The target is a bacterial dehydratase.

Target sequence: MRFGRYYEEFDLGAVYRHAPGKTVTEHDNHQFCQLTMNHHPLHLDASYAVRTTQFRRDVVVGSYVYALLLGMSVPDVSGKAVANLEVQPLRHLAPVFHGDTVHGESTVLDKTESRRRKDHGAVTVETRGYNQDGTLVCVYGRRIIVPRRTLTGRPATEPCGAAGAA

Starting binder: GIDLSKLSDEELIELAKKFDKELGLEEEVDPESNAKFAVKYAKENASSEEEKIEALKKNAEDMKLLVNH

Predicted starting complex, target first:
């Protein structure tokens, strides 16, 4: 079972399709909003959403969609990462509603070896989320630090930075 | 100011992108994907060319609200 990739296992331009997809429920969205203290009625009050917007009902908060796609990508992308250097701009492209199914994929945009840290490399990936109709709902990028496999097979010994990568 | 003749899909997409740009959404949404969503909604829910244009404009406002919250 794959759980992230070593630097050498990323192929420039490859697309990794994350499985399984996730059907987003009202409970998922509302619980996430409560946990993260985003109580805006757009996400919690269907009457408000219908009255104020053209959306069908209360919409899934964009930060949930981001977090879901990040989690879906971990086994294919960031499971071995020791640092998350940056998150590139998050773009919201279409609303996600309760009952929608989100699928994720990640594309390897760049690989950079470090002269300072020869047992690691930097990988830039772009993650895209799609709904059940093929509509692009979310895009964001990450630059992560992953260990190299080929020199010693040892992961980095430094205990910092890893919490942001998962 | 907008010609109310029947608009092609391409013309509607460009108009939707224009409304997104007017609200400063270019940095927060992908213009092509959001425009496609907006045009699909307008074609499914509006019964006149004027209503389609208003729906595209409202989509930009709604996306601004979503991005902000």
């Amino acid at each position: 079972m794959r759980f992230g990739r070593y630097y050498e296992e990323f192929d420039l331009g490859a697309v990794y399709r994350h499985a399984p997809g996730k059907t987003v429920t009202e409970h998922d969205n509302h619980q996430f909003c409560q946990l993260t203290m985003n109580h805006h009625p757009l996400h919690l009050d269907a009457s408000y959403a219908v009255r104020t917007t053209q959306f069908r009902r209360d919409v899934v908060v964009g930060s949930y969609v981001y977090a879901l796609l990040l989690g879906m990508s971990v086994p294919d992308v960031s499971g071995k990462a020791v640092a998350n250097l940056e998150v590139q701009p998050l773009r919201h492209l279409a609303p996600v509603f309760h009952g929608d199914t989100v699928h994720g994929e990640s594309t390897v945009l760049d690989k950079t070896e470090s002269r300072r840290r020869k047992d690691h490399g930097a990988v830039t990936v772009e993650t895209r989320g799609y709904n059940q109709d093929g509509t692009l709902v979310c895009v964001y990028g990450r630059r992560i630090i992953v260990p190299r496999r080929t020199l010693t097979g040892r992961p980095a010994t430094e205990p910092c930075g890893a919490a942001g990568a998962a | 100011g907008i010609d109310l003749s029947k608009l092609s899909d391409e013309e509607l997409i460009e108009l939707a992108k224009k409304f997104d740009k007017e609200l400063g959404l270019e940095e927060e949404v992908d213009p092509e994907s959001n425009a496609k969503f907006a045009v699909k909604y307008a074609k499914e829910n509006a019964s006149s060319e004027e209503e389609k244009i208003e729906a595209l404009k409202k989509n930009a406002e709604d996306m601004k609200l979503l991005v902000n919250h």

All structures and binding effects described here are computed, not measured.

The first step edits the binder with Y41M, A55Q, M63Y and L66M. The starting design, which serves as the reference, has no reliable placement on the target, so the old residues have no known partners. The predicted binding verdict is unfavorable. The variant cannot be placed either, leaving no contacts to explain the decline, and the edits are dropped.

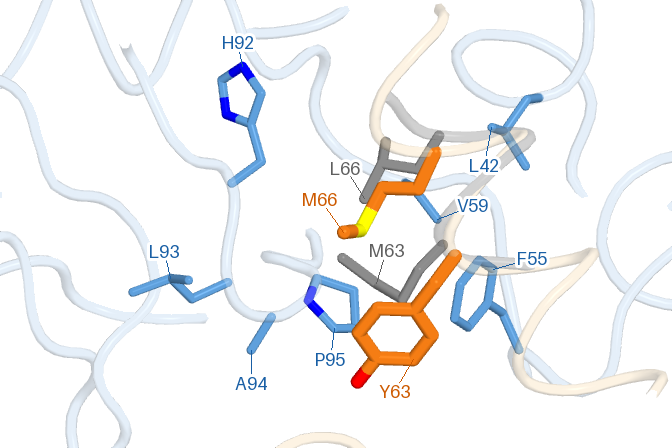
Binder edits L66M and M63Y are shown with target L42, V59, H92 and P95, with old side chains gray, new ones orange and target residues blue. Each close-up shows one of several predicted models, with close polar atoms joined by dashes; the discussion ignores those that don't recur across predictions.

H69S changes the binder's terminal residue, which likewise has no assigned partner. The variant is predicted to gain affinity and becomes the reference. A defined pose emerges, in which S69 rests against target H40 and H43, hydrogen-bonds to H43 and bonds through its backbone to N38. A small polar group probably fits here more easily than a histidine ring.

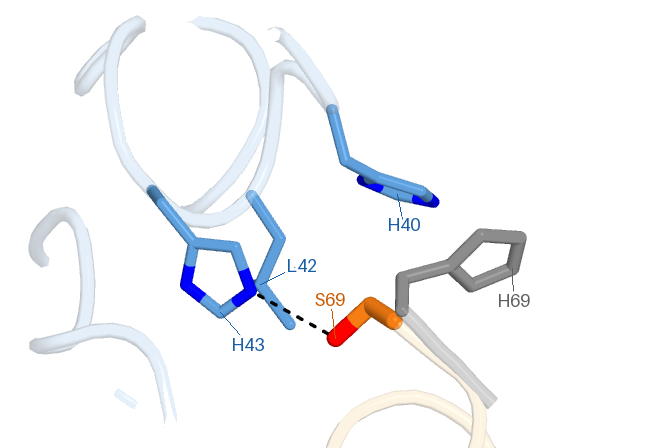
H69S is shown with target H40, L42 and H43.

E28V alters a loop residue that shares a backbone-to-backbone hydrogen bond with target H92. Against the reference, its computed binding is judged equivalent. Valine keeps the bond, which needs no side-chain atoms, so the glutamate appears to add little. The reference stays.

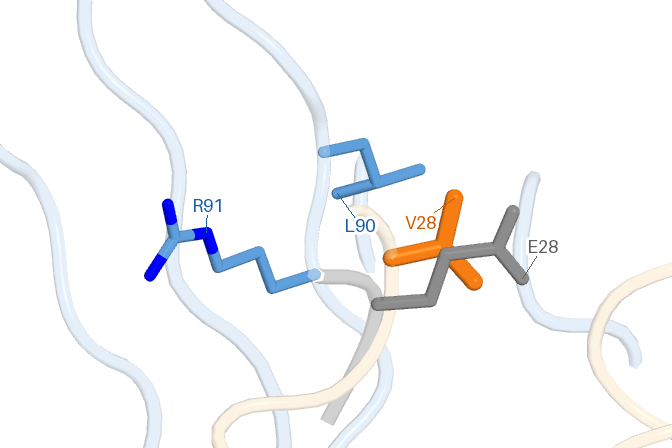
E28V is shown with target L90 and R91.

The next step combines E28A, S33A, M63S and S69D. Besides the contacts of E28 and S69, it involves S33, which lies against target L136, and M63, which meets target H92 and L93. Predicted binding is far weaker than that of the reference, and the edits are discarded. The pose becomes uncertain. Lost methionine packing or a new charge at the terminus could be responsible, but neither is tested alone.

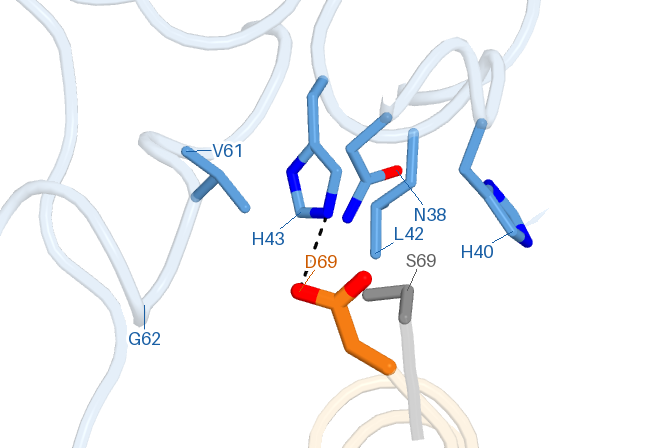
S69D is shown with target N38, H40, L42 and H43.

S33V, K58Q and D62M follow. S33 touches target L136, while in the third helix K58 and D62 hydrogen-bond to the backbone of target T52 and Q54, respectively. The predicted verdict is strongly unfavorable, so the reference stands. Again no dependable pose remains. Methionine cannot reproduce aspartate's hydrogen bonding, and glutamine is shorter than lysine and uncharged, so the hold on this target loop may have failed.

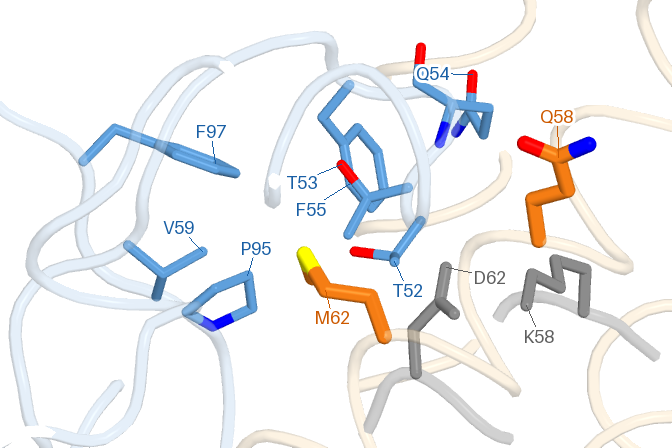
D62M and K58Q are shown with target T52, T53, Q54 and F55.

V29R, D30Y, F37W and L66F enlarge side chains across the binder. V29 only grazes target H92 and L93, D30 lies on L93, F37 on P95, and L66 on L42, V59 and P95. The variant is predicted to gain a great deal of affinity and becomes the reference.

R29 now lies along target P89 and V139 and bonds to the P89 backbone. Y30 hydrogen-bonds to target E126 and covers R128, L136 and V139. W37 adds target F55, A94 and T135, while F66 adds H43, G62 and H92. The binder's E27 forms a salt bridge with target R91, and its N34 bonds to the target's L93 backbone, although E28 loses its bond. The larger side chains probably bury surface that the smaller ones left open, but the credit belongs to the set.

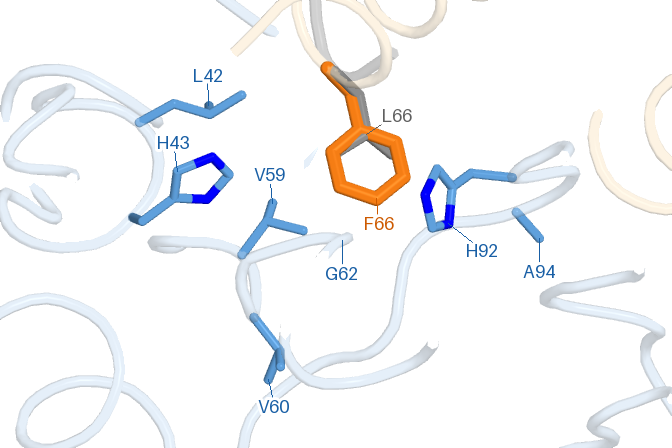
L66F is shown with target L42, H43, V59, G62 and H92.

E27D, A55P, L65A and S69Y come next. E27 touches target R91 and L93, the A55 backbone bonds to target Q54, L65 rests on target L42, and S69 bonds to target H43. Computed binding is judged much worse, and the edits are dropped. D27 keeps the salt bridge but no longer reaches L93, while A65 and F66 both lose their packing against target L42. Thinner nonpolar contact is a plausible cause, and proline may also strain the binder's helix.

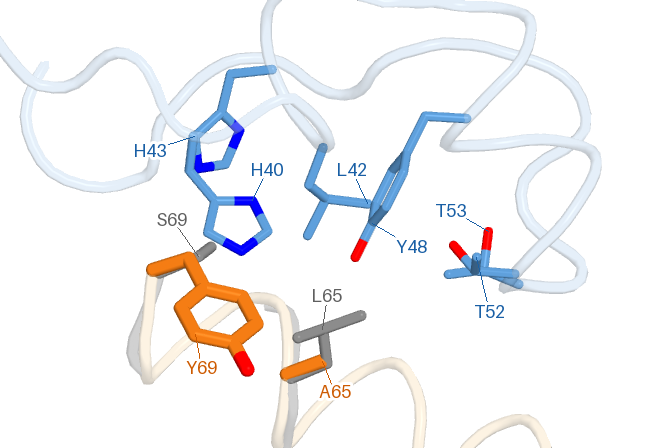
S69Y and L65A are shown with target H40, L42, H43 and Y48.

S69N acts alone on the serine beside target N38, H40 and H43. Predicted binding is on par with the reference, which is retained. N69 still touches H40 and uses its backbone to bond with N38 and H43. Either small, neutral polar residue seems adequate.

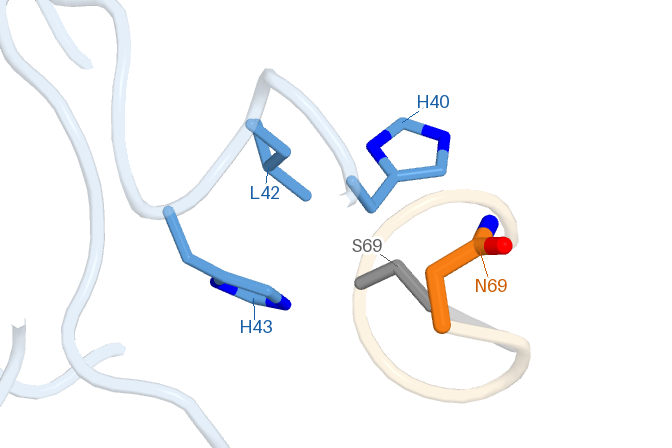
S69N is shown with target H40, L42 and H43.

Y41R replaces a tyrosine in the second helix that hydrogen-bonds to the target's Q54 backbone. The predicted verdict is neutral, and the edit is set aside. Arginine makes the same bond, suggesting that one long donor can stand in for another. Elsewhere, binder R29 trades packing on target V139 for a salt bridge with E126.

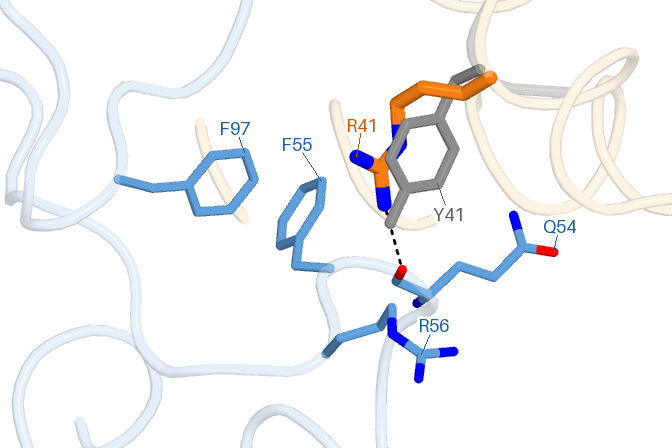
Y41R is shown with target Q54, F55 and R56.

R29V, W37F and F66E change the residues that meet target P89 and V139, target A94 and P95, and target L42 and V59, respectively. The variant is predicted to lose much of its affinity and is discarded. V29 makes no lasting contact, and F37 touches only target P95 and F97. E66 gains a hydrogen bond to target H92 but gives up most of the ring's packing. A carboxylate probably suits this largely nonpolar site poorly, though the other edits also remove contact.

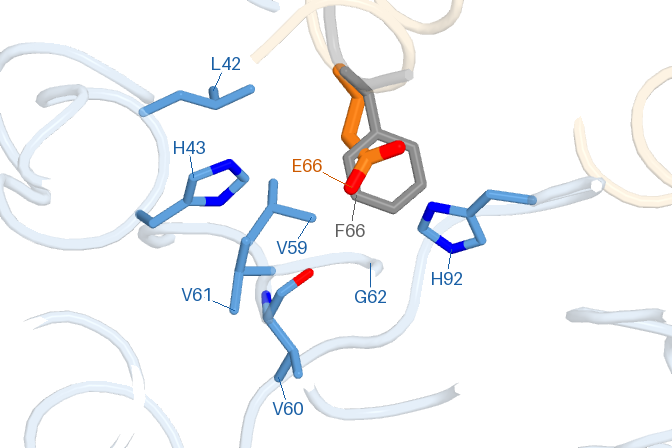
F66E is shown with target L42, H43, V59 and H92.

R29Y, N34S and K58E each replace a hydrogen-bond partner of the target backbone, at P89, L93 and T52, respectively. Computed binding is judged worse, leaving the reference in place. All of those bonds disappear. Serine is probably too short, glutamate cannot donate to a carbonyl as lysine can, and Y29 merely brushes target R91.

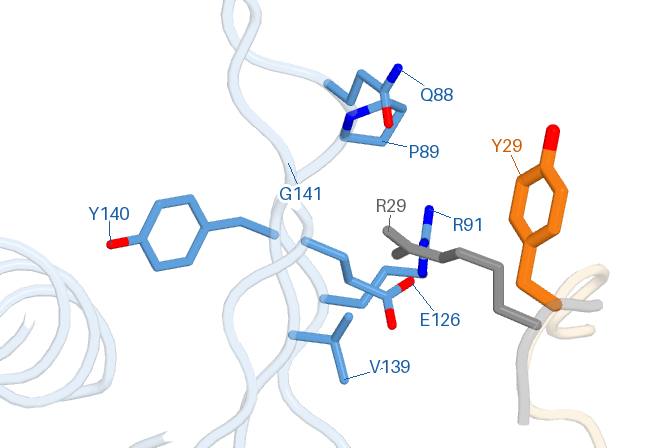
R29Y is shown with target Q88, P89, R91 and V139.

The next step joins E27K, R29Y, Y30Q and A55K. E27 pairs with target R91, R29 and Y30 cover target P89, E126 and V139 between them, and A55 bonds to target Q54. Predicted binding is far weaker, and none of the edits is kept. Charge reversal removes the salt bridge, and Q30 touches only target L136. Y29 takes over a bond to E126 and K55 adds packing on Q54, but these apparently cannot compensate. The binder's N34 and W37 also lose contacts.

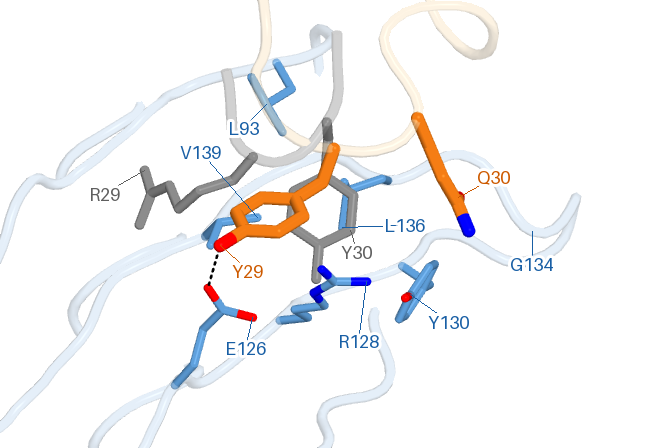
R29Y and Y30Q are shown with target E126, R128, L136 and V139.

Y30H, K40N and F66L follow. Y30 bonds to target E126, K40 skims target D133, and F66 spreads from target L42 and H43 to H92 and P95. The predicted verdict is strongly unfavorable, so the reference holds. H30 keeps the bond and much of the packing, and N40 has no steady partner. L66 picks up target F55 but loses H43, G62 and H92, while binder R29 and N34 lose their bonds to the target backbone. The smaller residues at 30 and 66 may fill their sites less well.

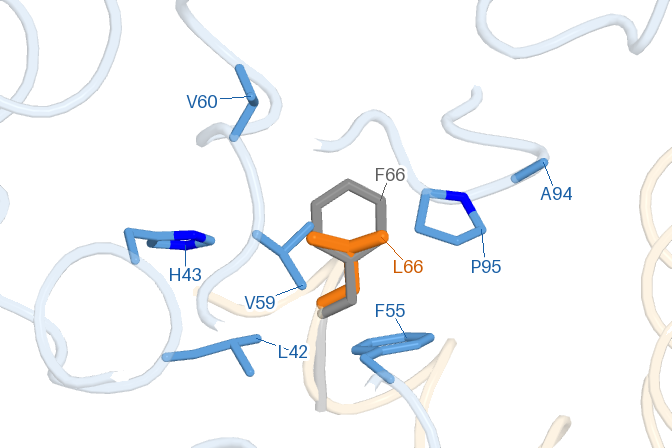
F66L is shown with target L42, H43, F55, V59 and P95.

A55M lengthens a residue whose backbone bonds to target Q54. The variant is predicted to keep the affinity of the reference and is not adopted. Methionine preserves the bond and adds packing on Q54, while binder R29 shifts from target P89 and V139 to E126. The extra packing seems to bring little net benefit.

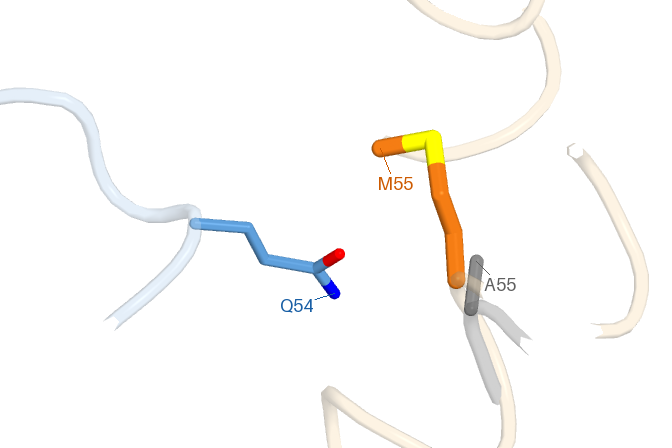
A55M is shown with target Q54.

Y41R and A55M, both at residues bonded to target Q54, now return with V67M, where valine hardly reaches target H92. Computed binding is judged better, and this variant becomes the reference. R41 and M55 keep their bonds, M67 rests on target R91, and the backbones of binder L25 and E26 now bond to R91 too. Since Y41R and A55M were each neutral, the closer hold on R91 is a likely reason, although V67M is never tested alone.

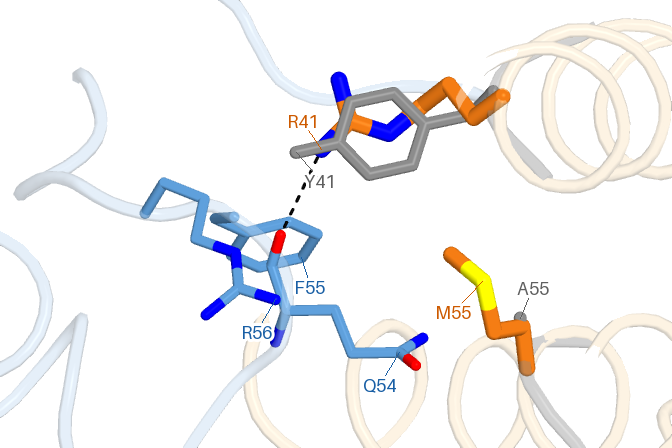
Y41R and A55M are shown with target Q54, F55 and R56.

R29L, M55A, K58R and M67I change residues that touch target P89, Q54, T52 and R91, respectively. Predicted binding is far weaker, and the edits are dropped. R58 keeps the lysine's contacts and A55 its backbone bond, but L29 cannot hydrogen-bond to P89. I67 leaves R91, as do binder L25 and E26. Y30 gains contacts with target R91 and G141, apparently too little to replace those made with longer side chains at 29 and 67.

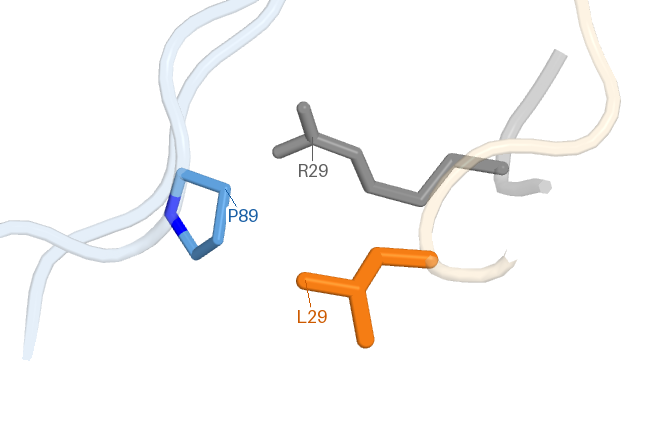
R29L is shown with target P89, with the old binder laid onto the new pose.

M55F places a ring where methionine lies on target Q54. The predicted verdict is neutral, and methionine stays. The ring also packs on Q54, though the backbone bond is lost, and binder R41 gains hydrogen bonds to the same target loop. Like A55M, this suggests a tolerant position.

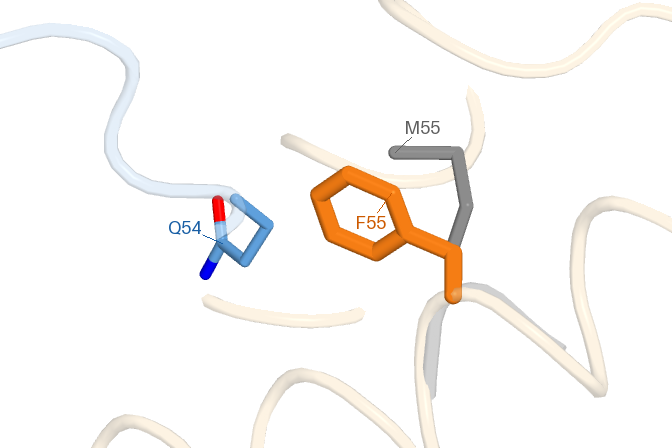
M55F is shown with target Q54.

R29V, Y30D and W37F restore the starting residues at positions that cover target P89, E126, V139 and P95. The variant is predicted to lose affinity sharply and is discarded. It has no reliable pose despite retaining F66, which suggests that the three larger residues together help locate the binder.

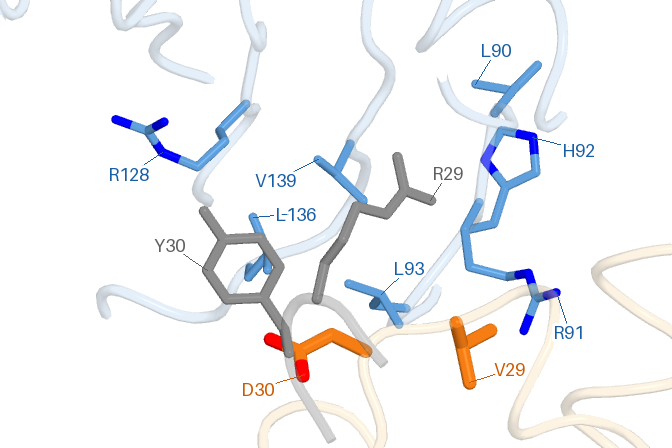
R29V and Y30D are shown with target R91, L93, R128, L136 and V139, with the variant laid onto the earlier design's pose.

The best design carries V29R, D30Y, F37W, Y41R, A55M, L66F, V67M and H69S. It has a confident modelled interface and is predicted to bind far better than the start.

Final binder: GIDLSKLSDEELIELAKKFDKELGLEEERYPESNAKWAVKRAKENASSEEEKIEMLKKNAEDMKLFMNS

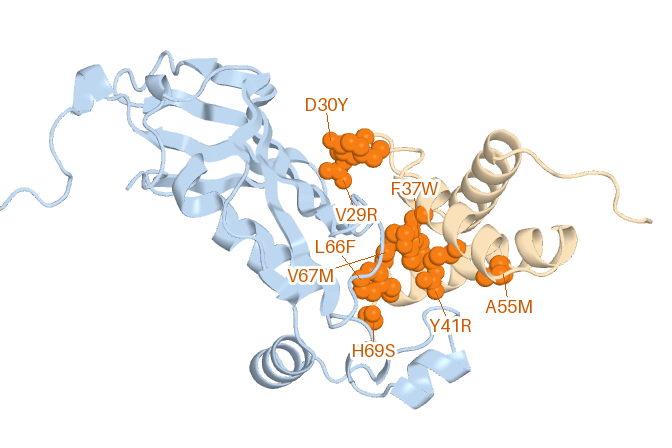
The final complex shows the target in pale blue and the binder in pale orange, with side chains that differ from the start as orange spheres.

The predictions favor large aromatic side chains at the center of this interface: tyrosine at binder position 30 for target E126, R128, L136 and V139, tryptophan at 37 for target F55, A94 and P95, and phenylalanine at 66 for target L42, H43, V59 and H92. Around them, they favor side chains that hydrogen-bond to the target backbone, namely R29, N34, K58 and D62, with arginine or tyrosine at 41. The preferred design also has glutamate at 27 and methionine at 67 beside target R91, leucine at 65 against target L42, and a small, neutral polar residue at 69. Positions 28 and 55 tolerate the single edits tried.

The predictions disfavor shrinking the aromatic residues, replacing R29, reversing the charge at 27 or 58, and placing an acid at 66 or 69. Most of this evidence comes from combined edits, so it supports the overall pattern more firmly than any one residue.